The target is a helix-turn-helix transcriptional regulator from Cellvibrionaceae.

Target sequence: MNFIERIKELCRLEDLSREDFAEMCGMRYTRINNVLNSRGHIRIDELEQIGNAFPEYKHWIVFGVELPEAGQISPMTKHESGNSH

Starting nanobody, numbered sequentially along the chain: QVQLQESGGGLVQAGGSLRLSCATSTHIPDNYAMAWFRQAPGKEREFVAVLLWALGLTDYANSVKNRFTISRDNAKNTVYLQMNSLKPEDTAVYYCAAGDYEYAFRKASDFDNWGQGTQVTVSS

In silico complex, binder last:
Amino acid sequence: MNFIERIKELCRLEDLSREDFAEMCGMRYTRINNVLNSRGHIRIDELEQIGNAFPEYKHWIVFGVELPEAGQISPMTKHESGNSH
Amino acid sequence: QVQLQESGGGLVQAGGSLRLSCATSTHIPDNYAMAWFRQAPGKEREFVAVLLWALGLTDYANSVKNRFTISRDNAKNTVYLQMNSLKPEDTAVYYCAAGDYEYAFRKASDFDNWGQGTQVTVSS
């Protein structure tokens, strides 16, 4: 799962529109939409804004792996249910 | 273009410690990723640690977790790898790497600036 897919999955599991996600991150909707449509590359300062909005997912958002001993999980782990889909 | 030079390698007994240094030729912007990789004889270069300074994030290979610590001293333009509780399996040439913020994750292909390497040998 690449970065864009991780953000889309996060939004799906947290029931967030792209507008909700952008507002939570302090980023403009058009910027989020461009990144998620593969029009432009995410910058590290933008990753910082996203990570600050979702502090328990920050490690997974950036690296694609969990770090449970530091309280870093994924939205899948947080919303763990075999029947949520 | 940043030039990287590793130092601090050597021979150490198992259970010992070493600190590797990576001096940079210029100040590395805070939004660059700095990493350590290692290569044992006959093996591919493998990820050891990464620091995303602007994010305050680090990550480590499972084999070195809780034993190794990556850090950065911006005043000295230097990145460190503190290696504790060393094992014979840690024997390798250790490479410092720097990468552009867009691709700086856990793969050697994500990094476009490399040092020459420093040898670490851990005897049993």

All structures and binding effects described here are computed, and would need confirming by experiment.

## Design 1: T58Q

The T58Q mutation is predicted to spare affinity for the target. Thr58, in the binder's CDR2, only grazes the target's His59 and Phe63, and the longer glutamine does the same. The starting sequence remains the working design.

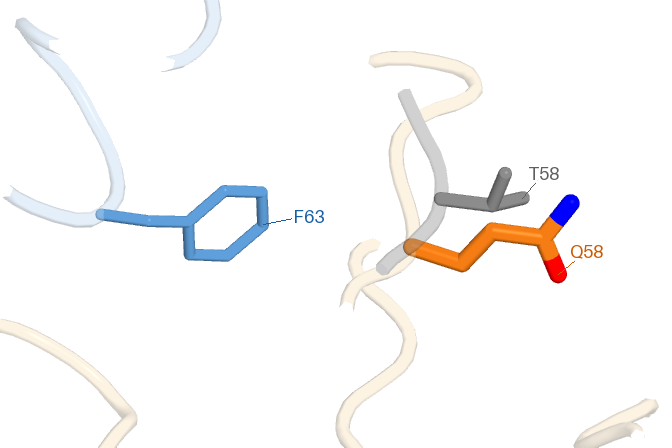
T58Q beside target Phe63, with the old side chain in gray, the new one in orange and the target in blue. Throughout, dashed lines are the polar contacts of just the one model drawn; some don't hold up in repeat predictions, and the text doesn't count them.

## Design 2: L55R

The L55R variant's predicted affinity sinks below that of the working design. Leu55 in CDR2 rests against the target's Leu47, Glu48 and Val62. Arginine might pair with Glu48, but the variant cannot be placed reliably on the target. A long, charged side chain probably suits the two hydrophobic neighbors poorly, and Leu55 stays.

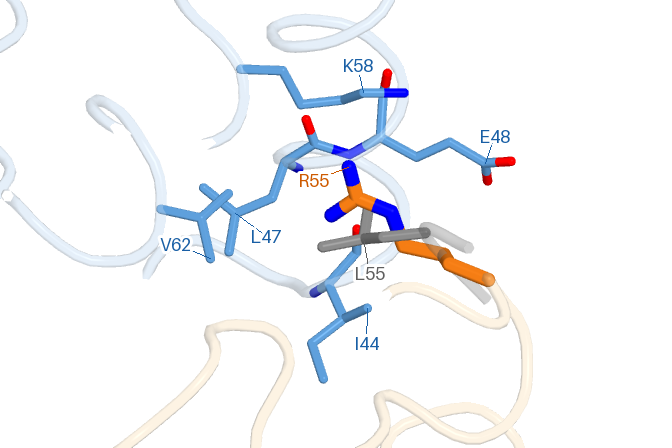
L55R overlaid on the earlier pose, with target Ile44, Leu47, Glu48, Lys58 and Val62.

## Design 3: T58K

Taken on its own, T58K appears binding-neutral in the model. Lysine, like threonine and glutamine, merely brushes the target's His59 and Phe63. This position seems too peripheral for length or charge to matter, and Thr58 is retained.

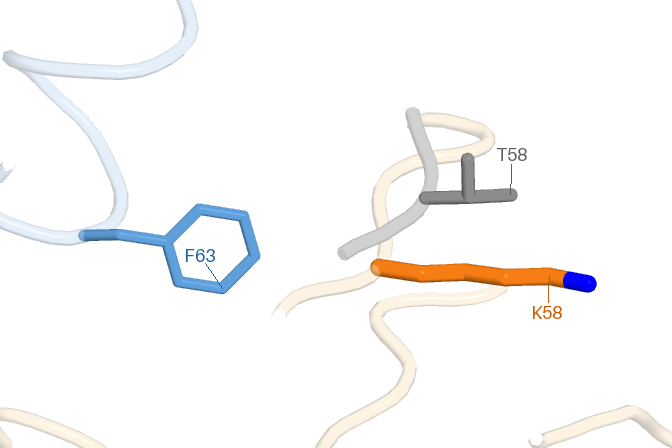
T58K beside target Phe63.

## Design 4: D100H

In this model, D100H appears to leave the binder better at binding the target. Asp100 in CDR3 has no lasting partner, whereas histidine lies against the target's His41, plausibly because a ring offers more surface for contact.

Elsewhere, binder Glu102 gains a hydrogen bond to His41, Ala54 meets target Ile44, and Phe105 meets target Phe63. The benefit may therefore include better seating of both loops. D100H enters the working design.

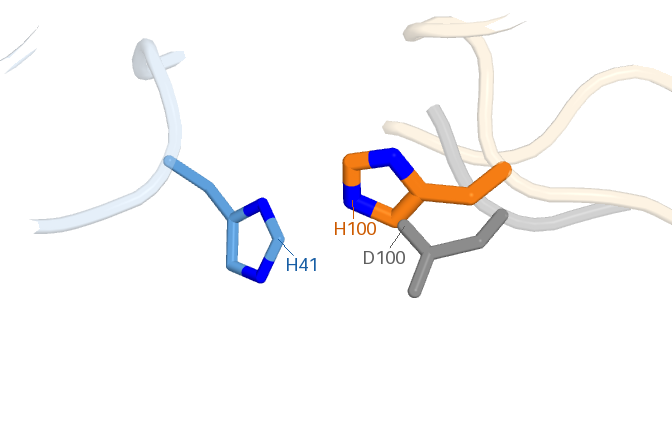
D100H beside target His41, with the old binder overlaid on the new pose.

## Design 5: Y103R

The Y103R mutation leaves predicted affinity about where it was. Tyr103 in CDR3 makes no consistent contact, and arginine only skims the target's Arg6 and Val62. Neither side chain seems engaged enough to matter, so tyrosine stays.

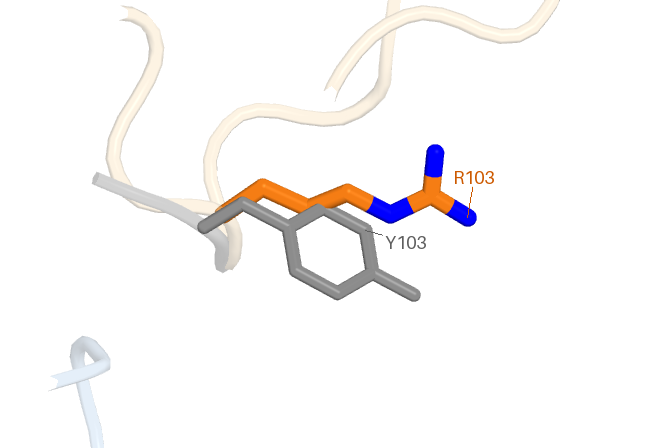
Y103R, with no target residue near enough to be drawn.

## Design 6: R106Y

The R106Y variant's computed affinity falls far below that of the working design. Arg106 in CDR3 leans on the target's Val65, and with tyrosine no dependable binding pose emerges. Arginine's flexible hydrocarbon stem may fit where a rigid ring cannot, although this contact alone hardly explains so large a loss. Arg106 is kept.

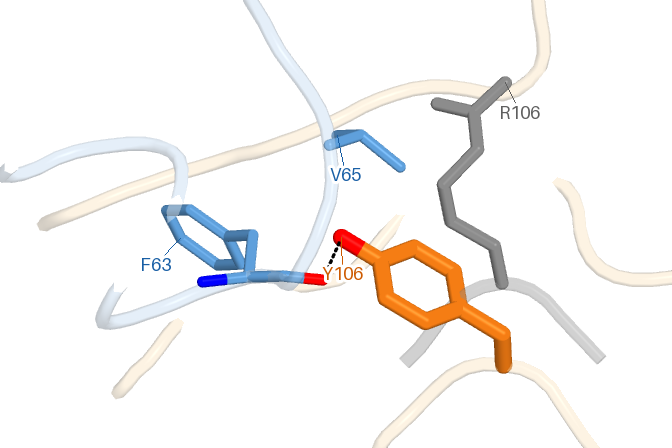
R106Y beside target Phe63 and Val65.

## Design 7: L52I

By itself, L52I appears to make little difference to predicted binding. Leu52 in CDR2 lightly touches the target's Ile44, Leu47, Val62 and Phe63, while isoleucine settles firmly against Phe63. Binder Leu55 gains a backbone hydrogen bond to target Lys58, but Ala54 loses its contact with target Ile44. These changes may offset each other, and the working design keeps leucine.

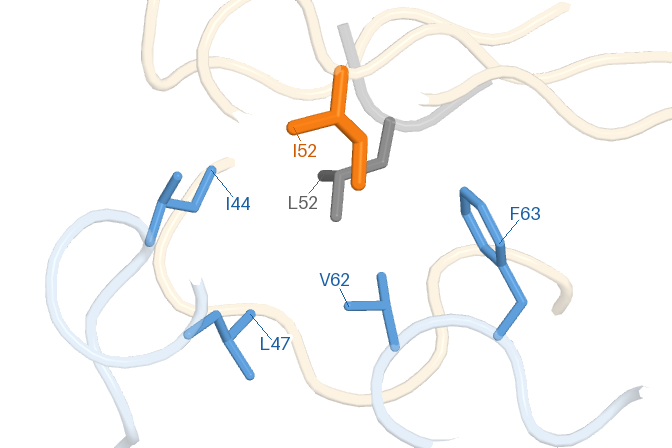
L52I among target Ile44, Leu47, Val62 and Phe63.

## Design 8: V50Y

In this model, V50Y appears to leave the binder far worse at binding the target. Val50 in CDR2 sits against the target's Phe63, and the tyrosine variant has no credible pose. The likely cause is crowding: an aromatic partner can suit phenylalanine, but only where there is room for it. Val50 stays.

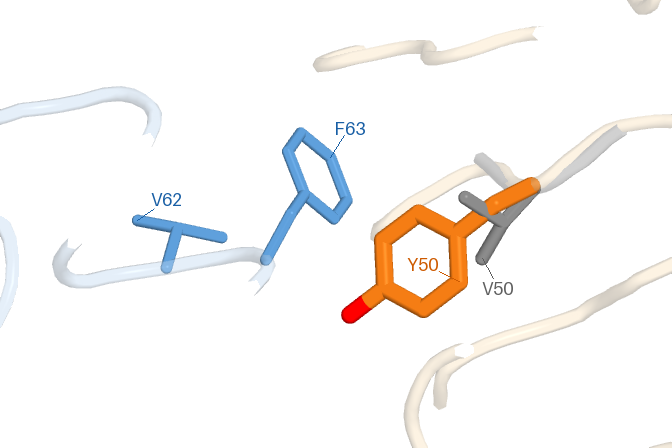
V50Y overlaid on the earlier pose, with target Val62 and Phe63.

## Design 9: L57V

The L57V mutation is predicted to compromise affinity. Leu57 in CDR2 covers the target's Val62 and Phe63, while the valine variant's placement is uncertain. Valine is still hydrophobic but branches closer to the backbone, so the difficulty may be one of shape. It is not adopted.

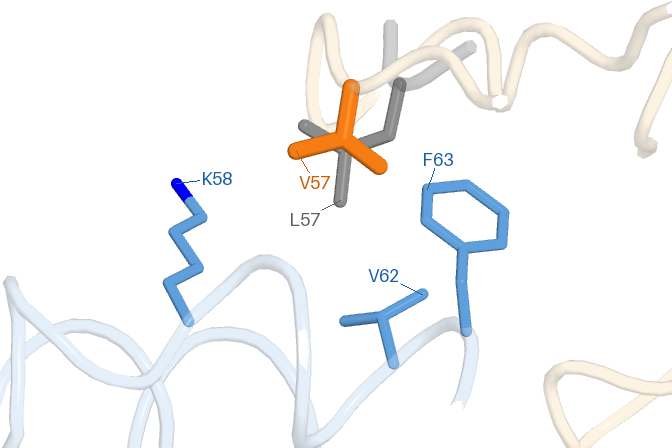
L57V beside target Lys58, Val62 and Phe63.

## Design 10: N31Y, L52Y and D59L

The variant combining N31Y, L52Y and D59L has a predicted affinity far below the working design's. Before the change, Asn31 in CDR1 grazes target Ile44, and Leu52 skims the hydrophobic patch around Phe63. Asp59 in CDR2 hydrogen-bonds to target His59 and lies against both it and Phe63.

The variant yields no trustworthy pose. Leucine cannot supply the aspartate's hydrogen bond, and either tyrosine might crowd the interface, but the effects cannot be separated. All three mutations are dropped.

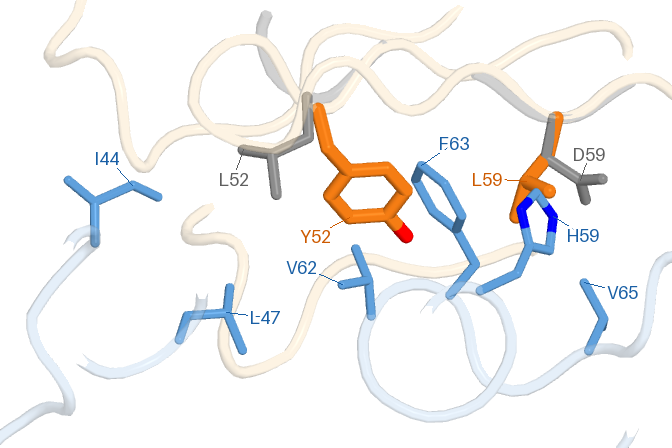
D59L and L52Y overlaid on the earlier pose, with target Ile44, Leu47, His59, Val62, Phe63 and Val65.

## Design 11: Y103F

Taken alone, Y103F appears neutral for predicted binding. Neither tyrosine nor phenylalanine at this CDR3 position holds a stable contact with the target, so the hydroxyl group seems dispensable. The working design is unchanged.

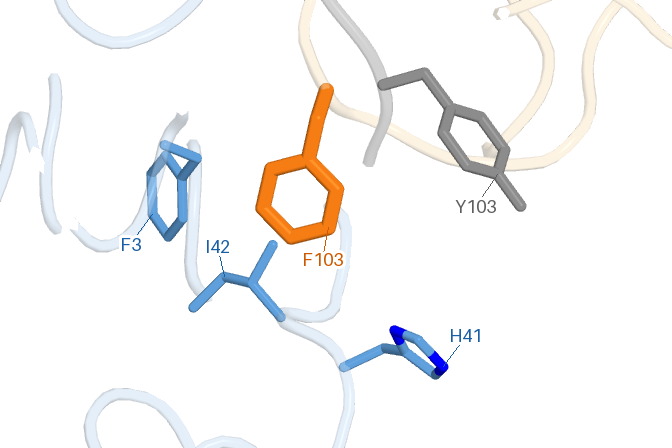
Y103F with target Phe3, His41 and Ile42, the old binder overlaid on the new pose.

## Design 12: E102R

In this model, E102R appears to leave the binder no better or worse at binding. Glu102 in CDR3 touches and hydrogen-bonds to the target's His41, whereas arginine finds no regular partner.

Other contacts shift, perhaps in compensation. Binder Tyr103 reaches target Phe3 and Ile42, and framework Lys65 reaches target Leu67. Meanwhile binder Ala54, Leu55 and Phe105 part from Ile44, Leu47 and Val62, respectively. Glu102 is retained.

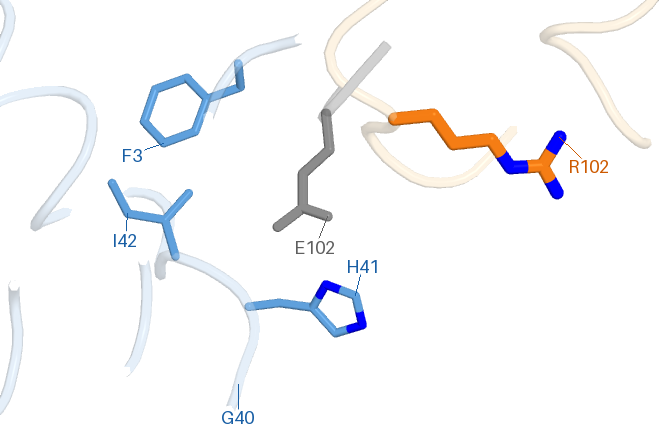
E102R with target Phe3, Gly40, His41 and Ile42.

## Design 13: N31S

The N31S mutation is expected to preserve affinity. Asn31 in CDR1 makes only glancing contact with the target's Ile44, and the smaller serine loses it. That contact apparently contributes little, and asparagine stays.

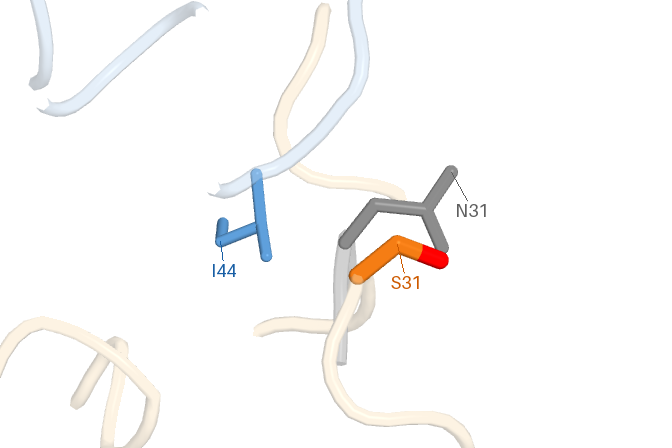
N31S beside target Ile44.

## Design 14: L52I, L57M and Y101L

With L52I, L57M and Y101L together, predicted affinity rises far above that of the working design. In CDR2, Ile52 replaces leucine's light touches with close packing against target Val62 and Phe63. Met57 keeps leucine's contacts with those residues and also reaches target Lys58.

In CDR3, Leu101 preserves tyrosine's contacts with target Ile42 and Leu47 but gives up its hydrogen bond to the Ile42 backbone. Neighboring Glu102 now meets target Phe3. A better fit of aliphatic side chains may outweigh the lost bond. L52I was neutral alone, which points to the other mutations or to the combination, without singling one out. All three are carried forward.

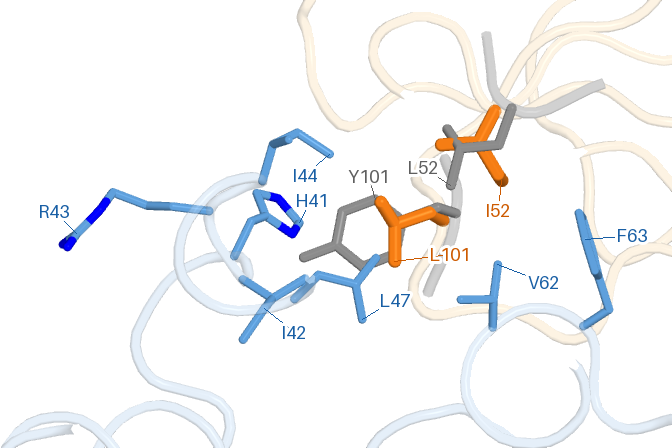
Y101L and L52I with target His41, Ile42, Arg43, Ile44, Leu47, Val62 and Phe63.

## Design 15: A104D

Taken on its own, A104D appears to favor binding in the model. Ala104 in CDR3 sits at the fringe of the target's Met1, Asn2 and Arg6, whereas aspartate hydrogen-bonds to the Met1 backbone. Securing the target's N-terminus with a carboxylate seems to outweigh the contacts that binder Leu55 and Leu101 lose with target Leu47. Asp104 joins the working design.

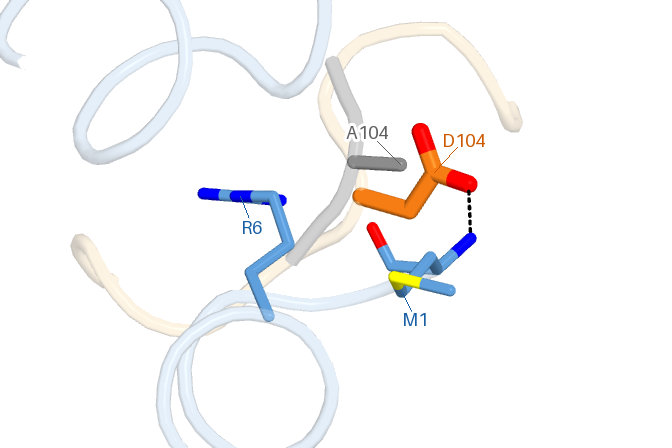
A104D beside target Met1 and Arg6.

## Design 16: M57D

In this model, M57D appears to make the binder better at binding the target. Met57 in CDR2 spans the target's Lys58, Val62 and Phe63, while aspartate keeps only Phe63, so the contacts do not explain the gain.

Attraction to nearby Lys58 is possible, though no salt bridge is seen. Aspartate's result also suggests that valine's earlier trouble was not simply its small size. Asp57 is adopted.

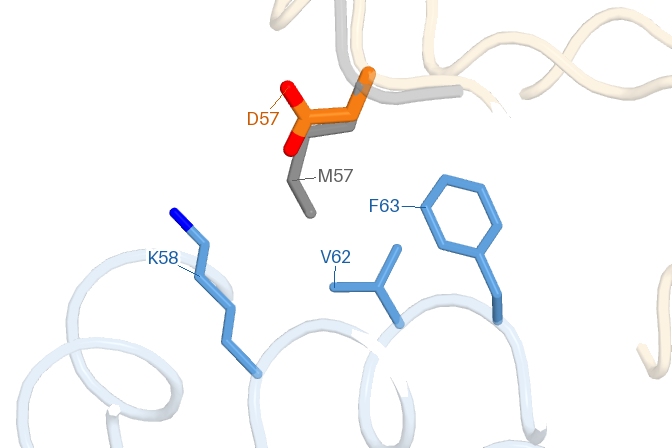
M57D beside target Lys58, Val62 and Phe63.

## Design 17: I52L, E102D and Y103R

Together, I52L, E102D and Y103R are predicted to weaken affinity. Leu52 keeps isoleucine's contacts with target Val62 and Phe63. Arg103 skirts target Asn2, Phe3, Arg6 and His41, where tyrosine only brushed Asn2, and binder Leu101 regains target Leu47.

The clearest change is at binder position 102. Glutamate here lies against target Phe3, His41 and Ile42, hydrogen-bonding to His41 and the Ile42 backbone while its own backbone pairs with that of Phe3. The shorter aspartate keeps only the Phe3 packing and the His41 bond.

Lost reach is a plausible cause, but E102D is not tested alone, and arginine was tolerated here before this network formed. None of the mutations is kept.

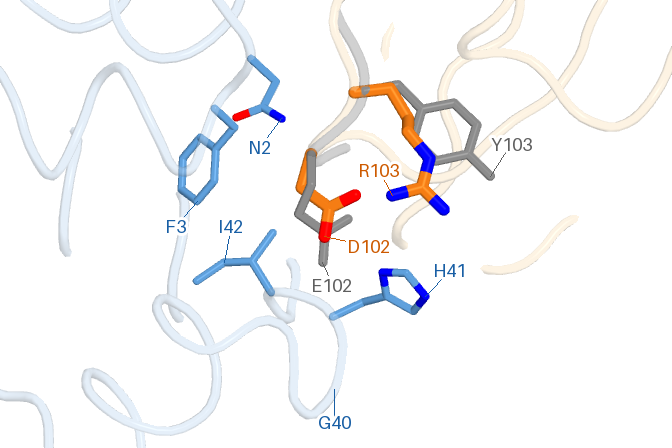
E102D and Y103R with target Asn2, Phe3, Gly40, His41 and Ile42.

## Design 18: F105Y

The F105Y variant's predicted affinity drops far below the working design's. Both rings at this CDR3 position rest on the target's Phe63. Binder Arg106 gains a hydrogen bond to the Phe63 backbone and Leu101 recovers target Leu47, while Asp104 loses its packing with target Met1.

These shifts do not readily account for the size of the loss. The added hydroxyl may be costly to bury in hydrophobic surroundings. Phe105 stays.

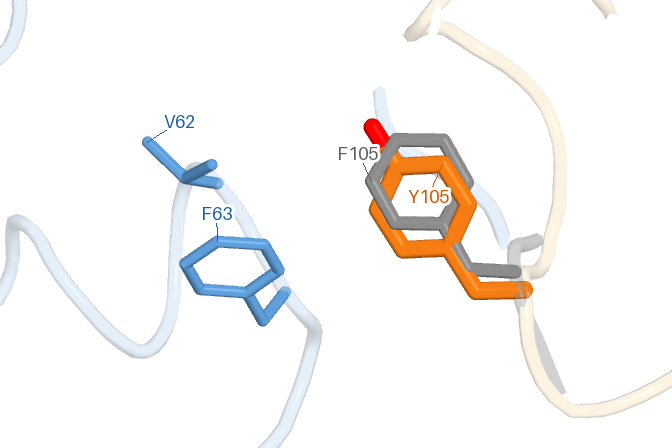
F105Y beside target Val62 and Phe63.

## Design 19: L101I

On its own, L101I appears binding-neutral in the prediction. Leu101 in CDR3 contacts the target's Ile42 and Ile44, and isoleucine contacts Ile42 and Leu47. Binder Glu102 loses its packing and hydrogen bond with Ile42, suggesting that this part of its network is not essential. Leucine is retained.

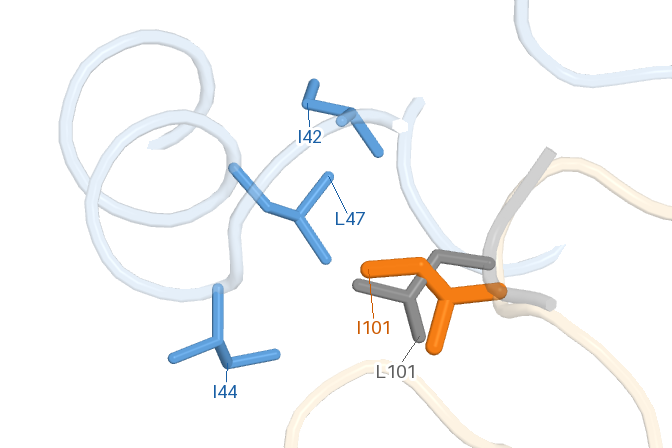
L101I among target Ile42, Ile44 and Leu47.

## The final design and the target's preferences

The best design overall is design 16, which differs from the start by L52I, L57D, D100H, Y101L and A104D. It is predicted to bind far better than the starting nanobody, with a confidently modelled interface.

Final sequence: QVQLQESGGGLVQAGGSLRLSCATSTHIPDNYAMAWFRQAPGKEREFVAVLIWALGDTDYANSVKNRFTISRDNAKNTVYLQMNSLKPEDTAVYYCAAGHLEYDFRKASDFDNWGQGTQVTVSS

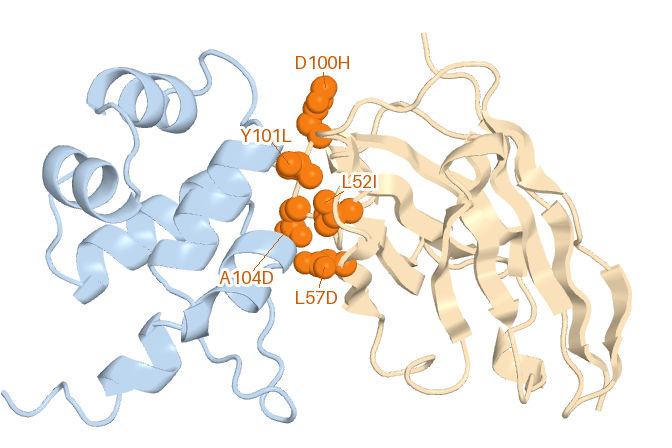
The final complex, with the target in pale blue, the binder in pale orange and the changed side chains as orange spheres.

The predictions favor closely fitted hydrophobic side chains around the target's Val62 and Phe63: valine at binder position 50, isoleucine or leucine at 52, and phenylalanine at 105. Aspartates border this patch, with Asp57 against Phe63 and Asp59 hydrogen-bonded to target His59. Binder Ala54 and Leu55 cover target Ile44, Arg106 rests on target Val65, and framework Lys65 forms a salt bridge with target Glu69.

Around the target's His41, Ile42 and N-terminus, they favor a CDR3 with histidine at 100, leucine or isoleucine at 101, and aspartate at 104. Glutamate at 102 links these parts of the target, although its own contribution is unresolved.

Binder positions 58 and 103 tolerate the single substitutions tried, and 31 accepts serine. The predictions argue against arginine at 55, valine at 57 and, most strongly, tyrosine at 50, 105 or 106.